The target is the VRR-NUC domain-containing protein from Negativicoccus succinicivorans.

Target sequence: MIDERDVERYLIKECEKRGWLCWKFVSPGRRGVPDRIVIRPGAVAFVEVKRKGGRVSPLQLRRIDELTRRGVAARVVKTKGDIDEMIREWESRDEV

Starting nanobody, numbered sequentially along the chain: EVQLVESGGGLVQAGGSLRLSCVASGILSSANQMAWYRQPPGNERDWVATILYEDTAYADSVKGRFTVSRDNAKNTLYLQMNSLEPEDTATYYCWDASRFIWGQGTLVTVSS

Predicted starting complex, target first:
Amino acid sequence: MIDERDVERYLIKECEKRGWLCWKFVSPGRRGVPDRIVIRPGAVAFVEVKRKGGRVSPLQLRRIDELTRRGVAARVVKTKGDIDEMIREWESRDEV
Amino acid sequence: EVQLVESGGGLVQAGGSLRLSCVASGILSSANQMAWYRQPPGNERDWVATILYEDTAYADSVKGRFTVSRDNAKNTLYLQMNSLEPEDTATYYCWDASRFIWGQGTLVTVSS
Repeated sequence: MIDERDVERYLIKECEKRGWLCWKFVSPGRRGVPDRIVIRPGAVAFVEVKRKGGRVSPLQLRRIDELTRRGVAARVVKTKGDIDEMIREWESRDEV
Repeated sequence: EVQLVESGGGLVQAGGSLRLSCVASGILSSANQMAWYRQPPGNERDWVATILYEDTAYADSVKGRFTVSRDNAKNTLYLQMNSLEPEDTATYYCWDASRFIWGQGTLVTVSS
């Protein structure tokens, strides 16, 4: 069973390969914010990491919605495959 | 370019039910966060419900009455609205948070 730390470690590694920052994100006094902020040239995205089969809480869904309503990318990934797909989407967008 | 088209709105008596649909012209997956918003006449667009993977969240004003769901095989998002009240009158919008795309909206009018 791949746990949440394995998924998170993969995200960090894939970001490092590309020279992207992948920092832990905390907002004191505000619960449910995404775990990571990924910074690449010209773009910022928040990423919530879950293990496969992990649930996204209603509060976490609200936080993601708050970000995306303001045009800020926010995603949830549960597997290495999810991360690969997300990065592929980001890299496709950057090429335009 | 992906487009979202809402349907299923109309005039309904208080206490009635409606099911709204939002059909996407592109592929929807469980990883796409989708939401319903509504804009009452003369007011701001308010959040109603969100779905991502199998997880959902609802505004307090609609909990227990509205249910969001999706059918990825049909690229369709649904909102089942039960026990409708006059304050539910609004234009309902589908929101794709992954692509930052709004639908055109479908009007729901609830009469007393």

The structures here are computer models of target and binder together, and every binding outcome is a prediction from them, not a measurement.

The first trial made two edits to the binder, A35M in CDR1 and F100Y in CDR3. A35 had only grazed the target's D65, while F100 lay against the target's T68, G71, V72 and A73. The pair scored below the start, which remained the working design. M35 packed against D65, and Y100 met R93 and hydrogen-bonded to the backbone of A73, but left T68, G71 and V72. The binder also lost contacts with the target's P58 and R62, so the losses probably outweighed the gains.

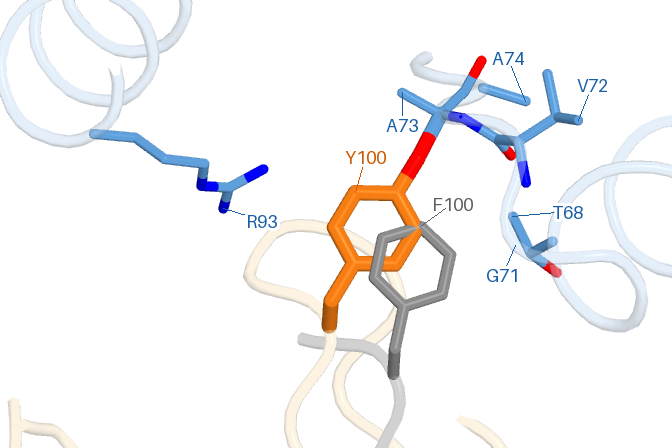
F100Y near the target's T68, A73 and R93, with the old side chain gray, the new one orange and target residues blue. Throughout, dashed lines are the polar contacts of just the one model drawn; the description keeps to bonds found in a majority of the models.

Trial 2 was a single edit in CDR2, D55F. The aspartate had packed against the target's R55 and V56, with a salt bridge to the first and a hydrogen bond to the backbone of the second. Predicted binding was reduced. Phenylalanine kept the packing but could make neither polar interaction, which likely explains the drop.

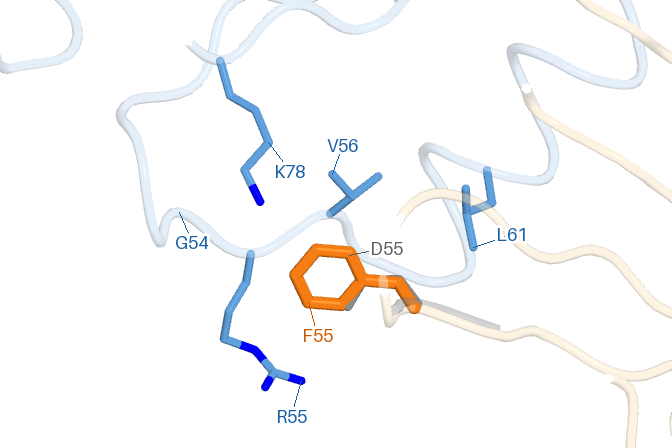
D55F beside the target's R55 and V56.

Trial 3 combined A57I in CDR2 with A97L and S98G in CDR3. A57 had rested on the target's P58 and L61, A97 had touched its T68, and S98 had brushed its R75 and R93. The predicted effect was strongly negative. The variant found no reliable placement on the target, so we have no new contacts to read. Larger side chains may have crowded the alanine sites, but that is a guess.

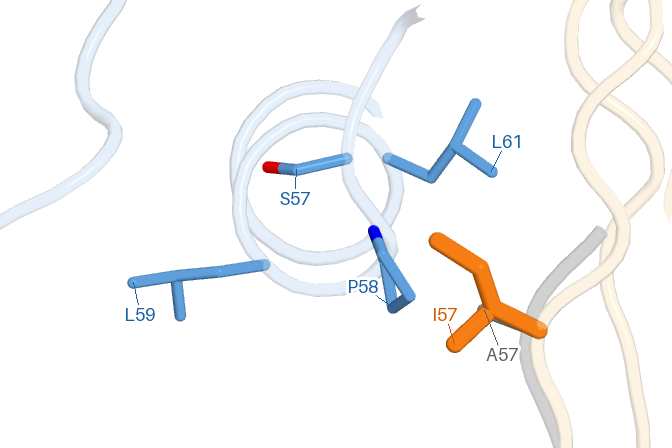
A57I near the target's P58 and L61, with the variant laid onto the earlier design's pose.

In trial 4, the CDR2 edits were Y53V and D55L. Y53 had lain against the target's V76 and K78, hydrogen-bonding to the V76 backbone and to D82, and D55 had held the target's R55 and V56. This variant scored far below the working design. Again the model settled on no dependable pose, perhaps because a broad ring and the polar groups of both residues were removed at once.

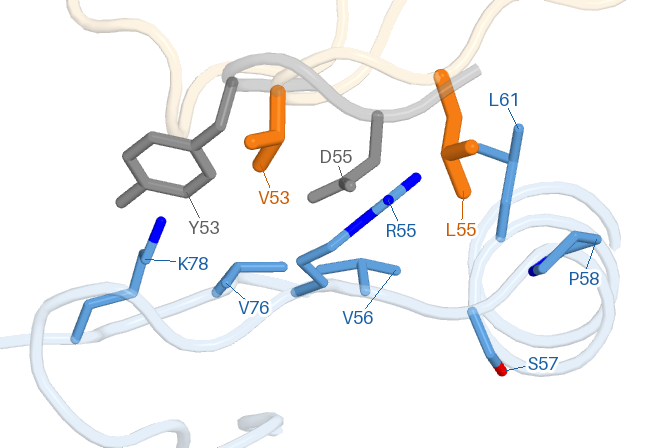
Y53V and D55L with the target's R55, V56, V76 and K78.

Trial 5 paired L52I in CDR2 with S98K. L52 had packed against the target's L61 and V76, whereas S98 was at the fringe of the interface. The edits were predicted to weaken binding. K98 formed a salt bridge with the target's E85 and touched E89, but the pose shifted. I52 kept only V76, and the binder's Q33, T50 and Y53 each lost an interaction. The new charge pair apparently did not make up for that.

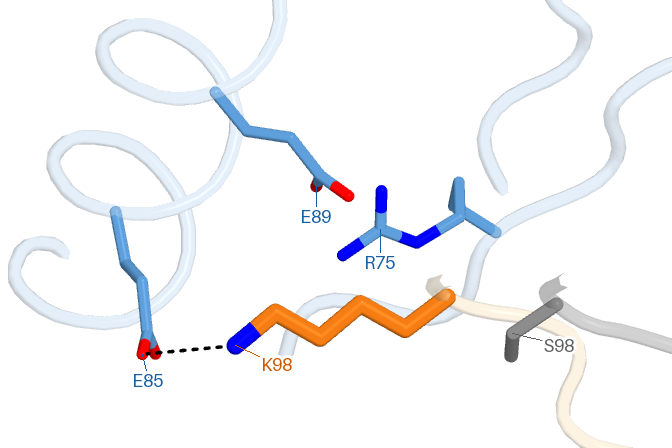
S98K near the target's R75, E85 and E89.

Trial 6 tried S29R in CDR1, where the serine had no lasting contact with the target. Predicted binding was improved, and R29 entered the working design. The arginine had no lasting contact either, so its own interactions don't explain the gain. The pose did shift: the binder's Q33 left the target's I64 to pack against R75 and hydrogen-bond to the backbone of A74 and V76, while the binder's W47 and T50 lost contacts. The benefit may have been indirect.

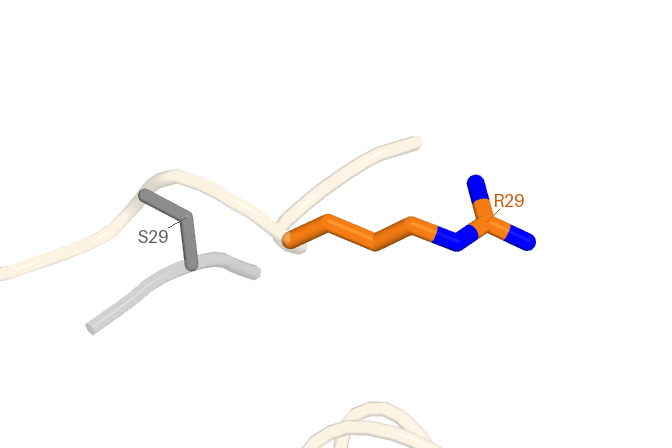
S29R, with the old binder laid onto the new pose and no target residue close enough to draw.

Trial 7 brought together Y53F, S98N and F100R. In the working design, Y53 lay against the target's V76, K78 and D82, hydrogen-bonding to V76 and D82. S98 had hydrogen bonds to the target's R75 and R93, and F100 covered its G71, V72 and A73. The set was expected to hurt considerably. F53 kept the packing without the hydrogen bonds, N98 held only R75, and R100 packed only against A73, close to the like-charged R93. These losses may have added up, though we can't single one out.

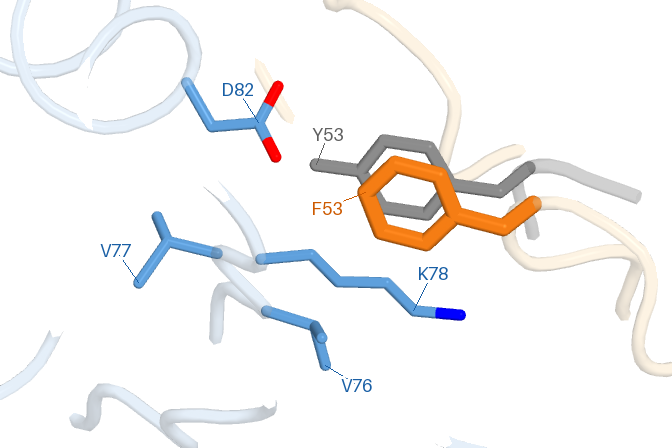
Y53F beside the target's V76, K78 and D82.

Trial 8 made the edit F100P alone, replacing the ring that covered the target's G71, V72 and A73. It scored below the working design. Proline made only glancing contact with A73 and R93, and the binder's R99 came up against the positive charge of R93. Most likely, proline was too short to cover this patch.

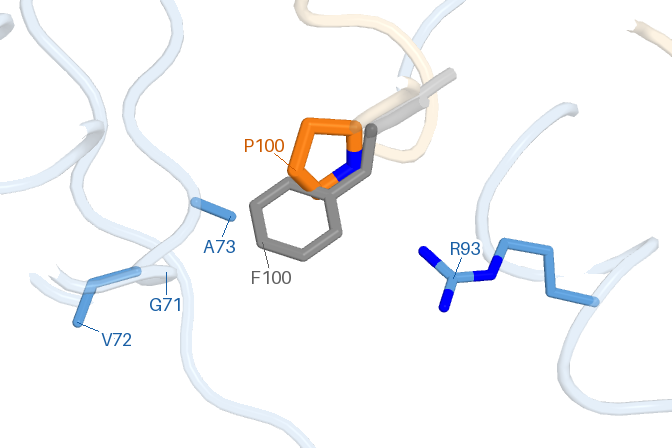
F100P near the target's G71, V72, A73 and R93.

Trial 9 combined Y53F, A57D and F100R. Y53 still had its packing and hydrogen bonds around the target's V76 and D82, and F100 its patch from G71 to A73, while A57 only skimmed the target's L61. Together the edits were predicted to strengthen binding, and all three were carried forward.

F53 kept the tyrosine's packing, and D57 touched the target's P58 and formed a salt bridge with R62. R100 stretched across T68, G71, V72 and A73 and hydrogen-bonded to the G71 backbone, although R93 was still near. In the shifted pose, the binder's R29 paired with the target's E85, and Q33 moved to the target's L61 and I64. Notice that trial 7 shared two of these edits. The difference therefore seems to lie in adding D57, keeping S98, or both.

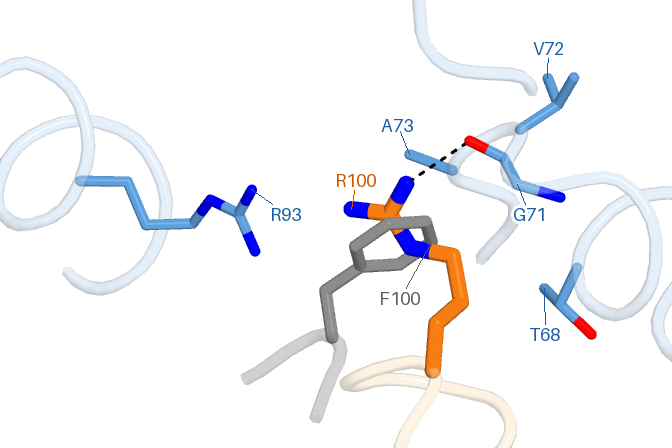
F100R with the target's T68, G71, V72, A73 and R93.

Trial 10 introduced N32H in CDR1 and A97S in CDR3. N32 had made only faint contact with the target's R75 and E89, and A97 had rested on its T68. The predicted effect was positive, so both joined the working design. H32 packed against E89 and hydrogen-bonded to it. S97 hydrogen-bonded to the target's D65 and T68, and the binder's W95 gained a bond to D65 too. Hydrogen-bond donors plausibly suit these acidic helix surfaces, though neither edit was tried alone.

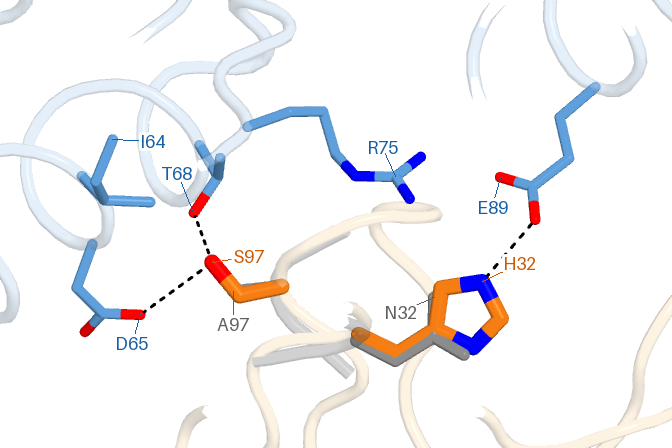
N32H and A97S near the target's D65, T68 and E89.

Trial 11 made the reversion H32N along with W95H and R99W in CDR3. H32 had held the target's E89, W95 had bonded to its D65 and packed against T68 and R69, and the backbone of R99 had bonded to its R93. Predicted binding was sharply reduced. Neither N32 nor H95 kept a stable contact, and W99 only brushed E89 and R93. The binder's Y37, in the framework, also lost its bond to R69. Loosening the hold on two target helices together was probably the cost.

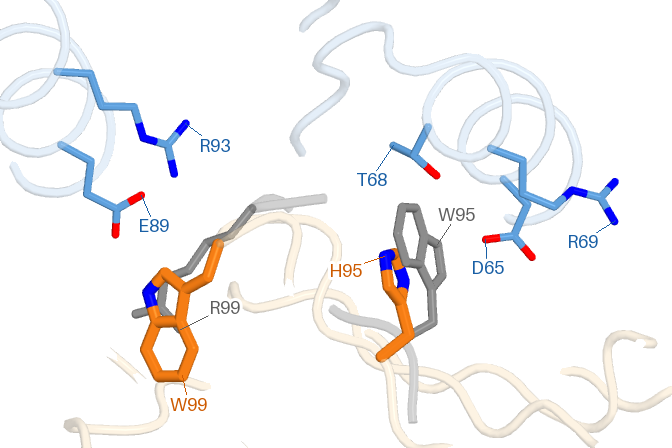
W95H and R99W with the target's D65, T68, R69, E89 and R93.

Trial 12 tested D55W. The aspartate was packing against the target's R55 and V56 and hydrogen-bonding to the V56 backbone. This edit was expected to hurt. Tryptophan lay instead along the target helix, on P58, L61, R62 and D65, and as the pose shifted the binder's H32 lost its bond to the target's E89. The large ring seems to have found new surface at the price of existing contacts.

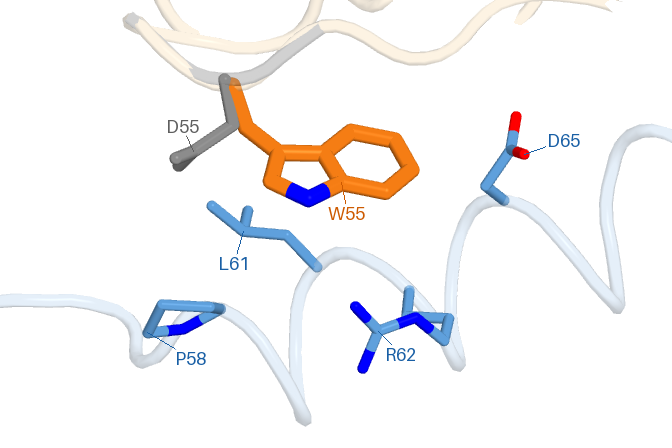
D55W near the target's P58, L61, R62 and D65, with the old binder laid onto the new pose.

In trial 13, the edits were F53Y and D55Y. F53 had lain on the target's V76, K78 and D82, and D55 on its R55 and V56. The variant scored below the working design. Y53 traded D82 for L61, while Y55 moved to L61, R62 and D65, hydrogen-bonding to D65. The binder's Y37 and W95 both lost their own bonds to D65. As in trial 12, a ring at binder position 55 had left the target's loop and may have disturbed the contacts along the helix.

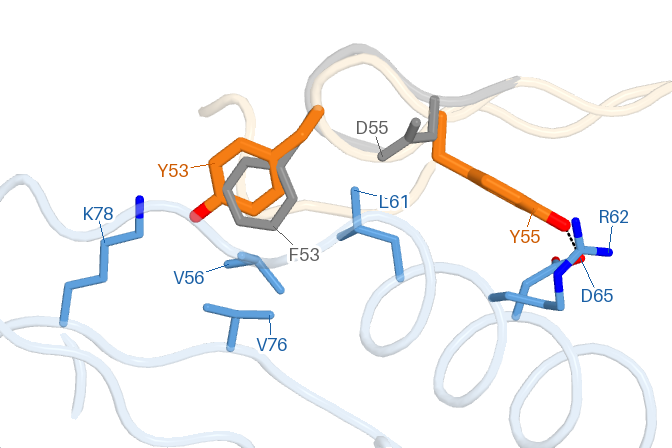
F53Y and D55Y near the target's L61, R62, D65 and V76, with the old binder laid onto the new pose.

Trial 14 combined the reversions F53Y and D57A with R100L. F53 had the same neighbors as before, D57 by now touched only the target's P58, and R100 spanned the target's T68 and G71 to A73. The predicted effect was negative, and large. Y53 hydrogen-bonded to D82 and the K78 backbone, and A57 still touched P58. L100, however, reached only T68 and G71 and lacked arginine's bond to the G71 backbone. That reduced coverage and the missing charge at binder position 57 are both possible causes.

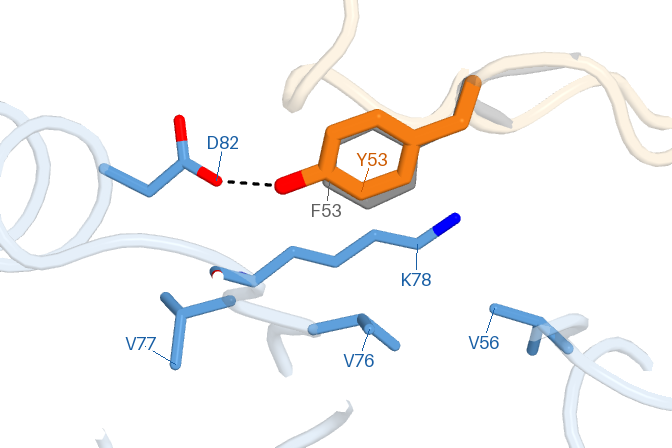
F53Y beside the target's V76, K78 and D82.

Trial 15 changed CDR1 with R29Y and A31I. R29 had a salt bridge to the target's E85, and A31 was just within reach of its R75, V76 and D82. The pair was predicted to weaken binding. Y29 touched E85 without the charge pairing, and I31 packed against D82, E85 and M86. The target's D65 also changed binder partners, from Y37 and W95 to Q33 and T50. Uncharged bulk may be a poor exchange for a salt bridge on so acidic a helix.

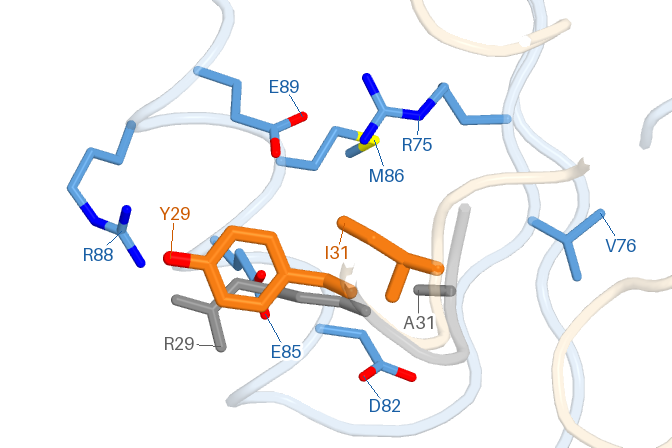
R29Y and A31I near the target's D82, E85 and M86.

Trial 16 tried R29K, F53S and D57I. The old residues had engaged, in order, the target's E85, its V76, K78 and D82, and its P58. Predicted binding was greatly reduced. K29 touched E85 but formed no salt bridge, and S53 did little more than graze K78. I57 added packing against L61 and R62, which apparently could not offset the loss of the ring and the charge pair.

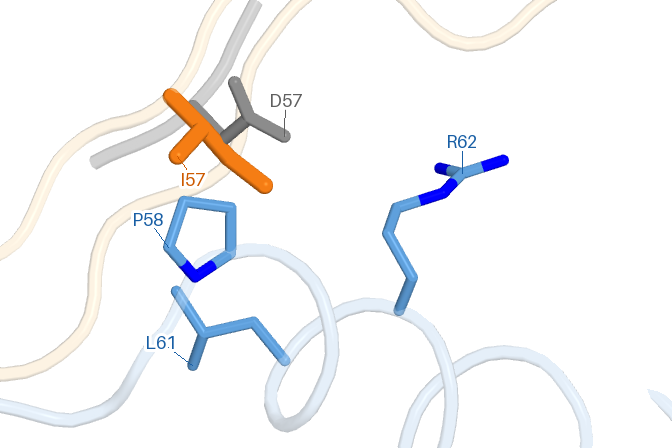
D57I with the target's P58, L61 and R62.

Trial 17 paired F53I with S98G. F53 had covered the target's V76, K78 and D82, and S98 had leaned on its R75. This design scored far below the working design. I53 held no consistent contact, G98 only skimmed the target's R93, and the binder's H32 and W95 lost their hydrogen bonds. With trials 4 and 16, this suggests that binder position 53 needs a ring, although each replacement came with other edits.

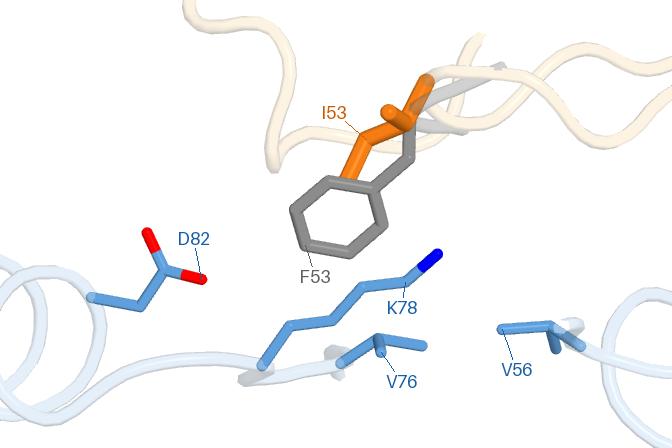
F53I near the target's V76, K78 and D82.

Trial 18 made the CDR3 edits W95D and S97I. Both old residues had hydrogen-bonded to the target's D65, with S97 also bonding to T68 and W95 packing against T68 and R69. The edits were expected to hurt a great deal. D95 made no persistent contact, I97 packed against the target's T68 and A74 without hydrogen bonds, and the binder's R29 lost its salt bridge. Removing two donors to D65 while putting another acid nearby is a plausible explanation.

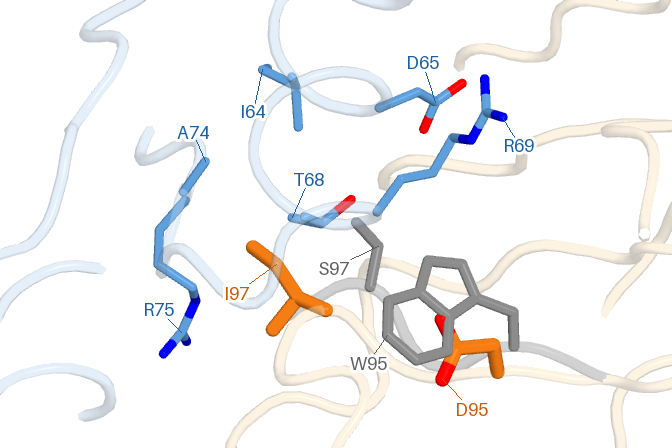
W95D and S97I around the target's D65, T68 and R69.

Trial 19 changed three neighbors with S97N, S98T and R99I. S97 had bonded to the target's D65 and T68, S98 had touched its R75, and the backbone of R99 had bonded to its R93. The predicted effect was strongly negative. N97 touched T68 but bonded to the backbone of the target's A74 instead, T98 kept R75 and took over the bond to R93, and I99 hardly made contact. The pose shifted, and the binder's H32 and Q33 lost their earlier partners. Larger residues here may have displaced the fit.

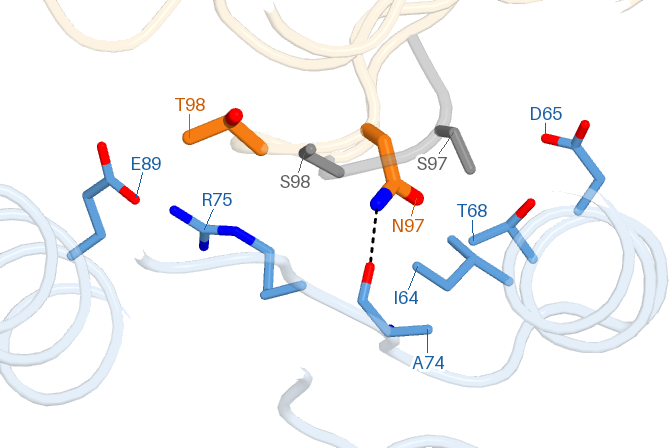
S97N and S98T near the target's D65, T68, A74 and R75.

The best design overall was therefore the one from trial 10, carrying S29R, N32H, Y53F, A57D, A97S and F100R. It scored far above the start, and its interface was predicted with confidence.

Final sequence: EVQLVESGGGLVQAGGSLRLSCVASGILRSAHQMAWYRQPPGNERDWVATILFEDTDYADSVKGRFTVSRDNAKNTLYLQMNSLEPEDTATYYCWDSSRRIWGQGTLVTVSS

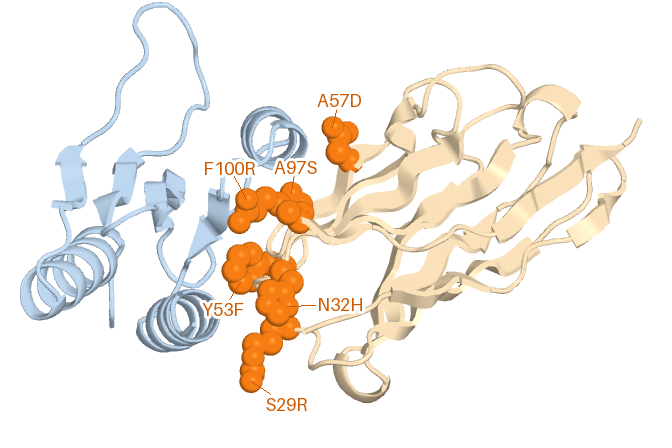
The whole final complex, with the target pale blue, the binder pale orange and side chains that differ from the start as orange spheres.

So what does this target want from a binder? Along its helix from P58 to R69, the predictions favor packing combined with hydrogen-bond donors: the binder's Y37, W95 and a small S97 around the target's D65, T68 and R69, with Q33, T50 and L52 near its L61. They favor an aromatic ring at binder position 53 against the target's V76, K78 and D82, and aspartate at 55 beside the target's V56 backbone. Aspartate at binder position 57 belongs to the favored combination, though its salt bridge to the target's R62 did not persist.

Facing the target's acidic E85 and E89, the predictions favor the binder's R29 and H32. Binder position 100 appears to need a side chain that spans the target's G71 to A73, as phenylalanine did and arginine did in the right company. The models argue against hydrophobic or aromatic replacements at binder position 55, smaller residues at 53 and 95, bulk at 97, and combinations that replace S98. Many of those lessons rest on grouped edits, but across them the predictions seldom favored a new contact that cost established ones.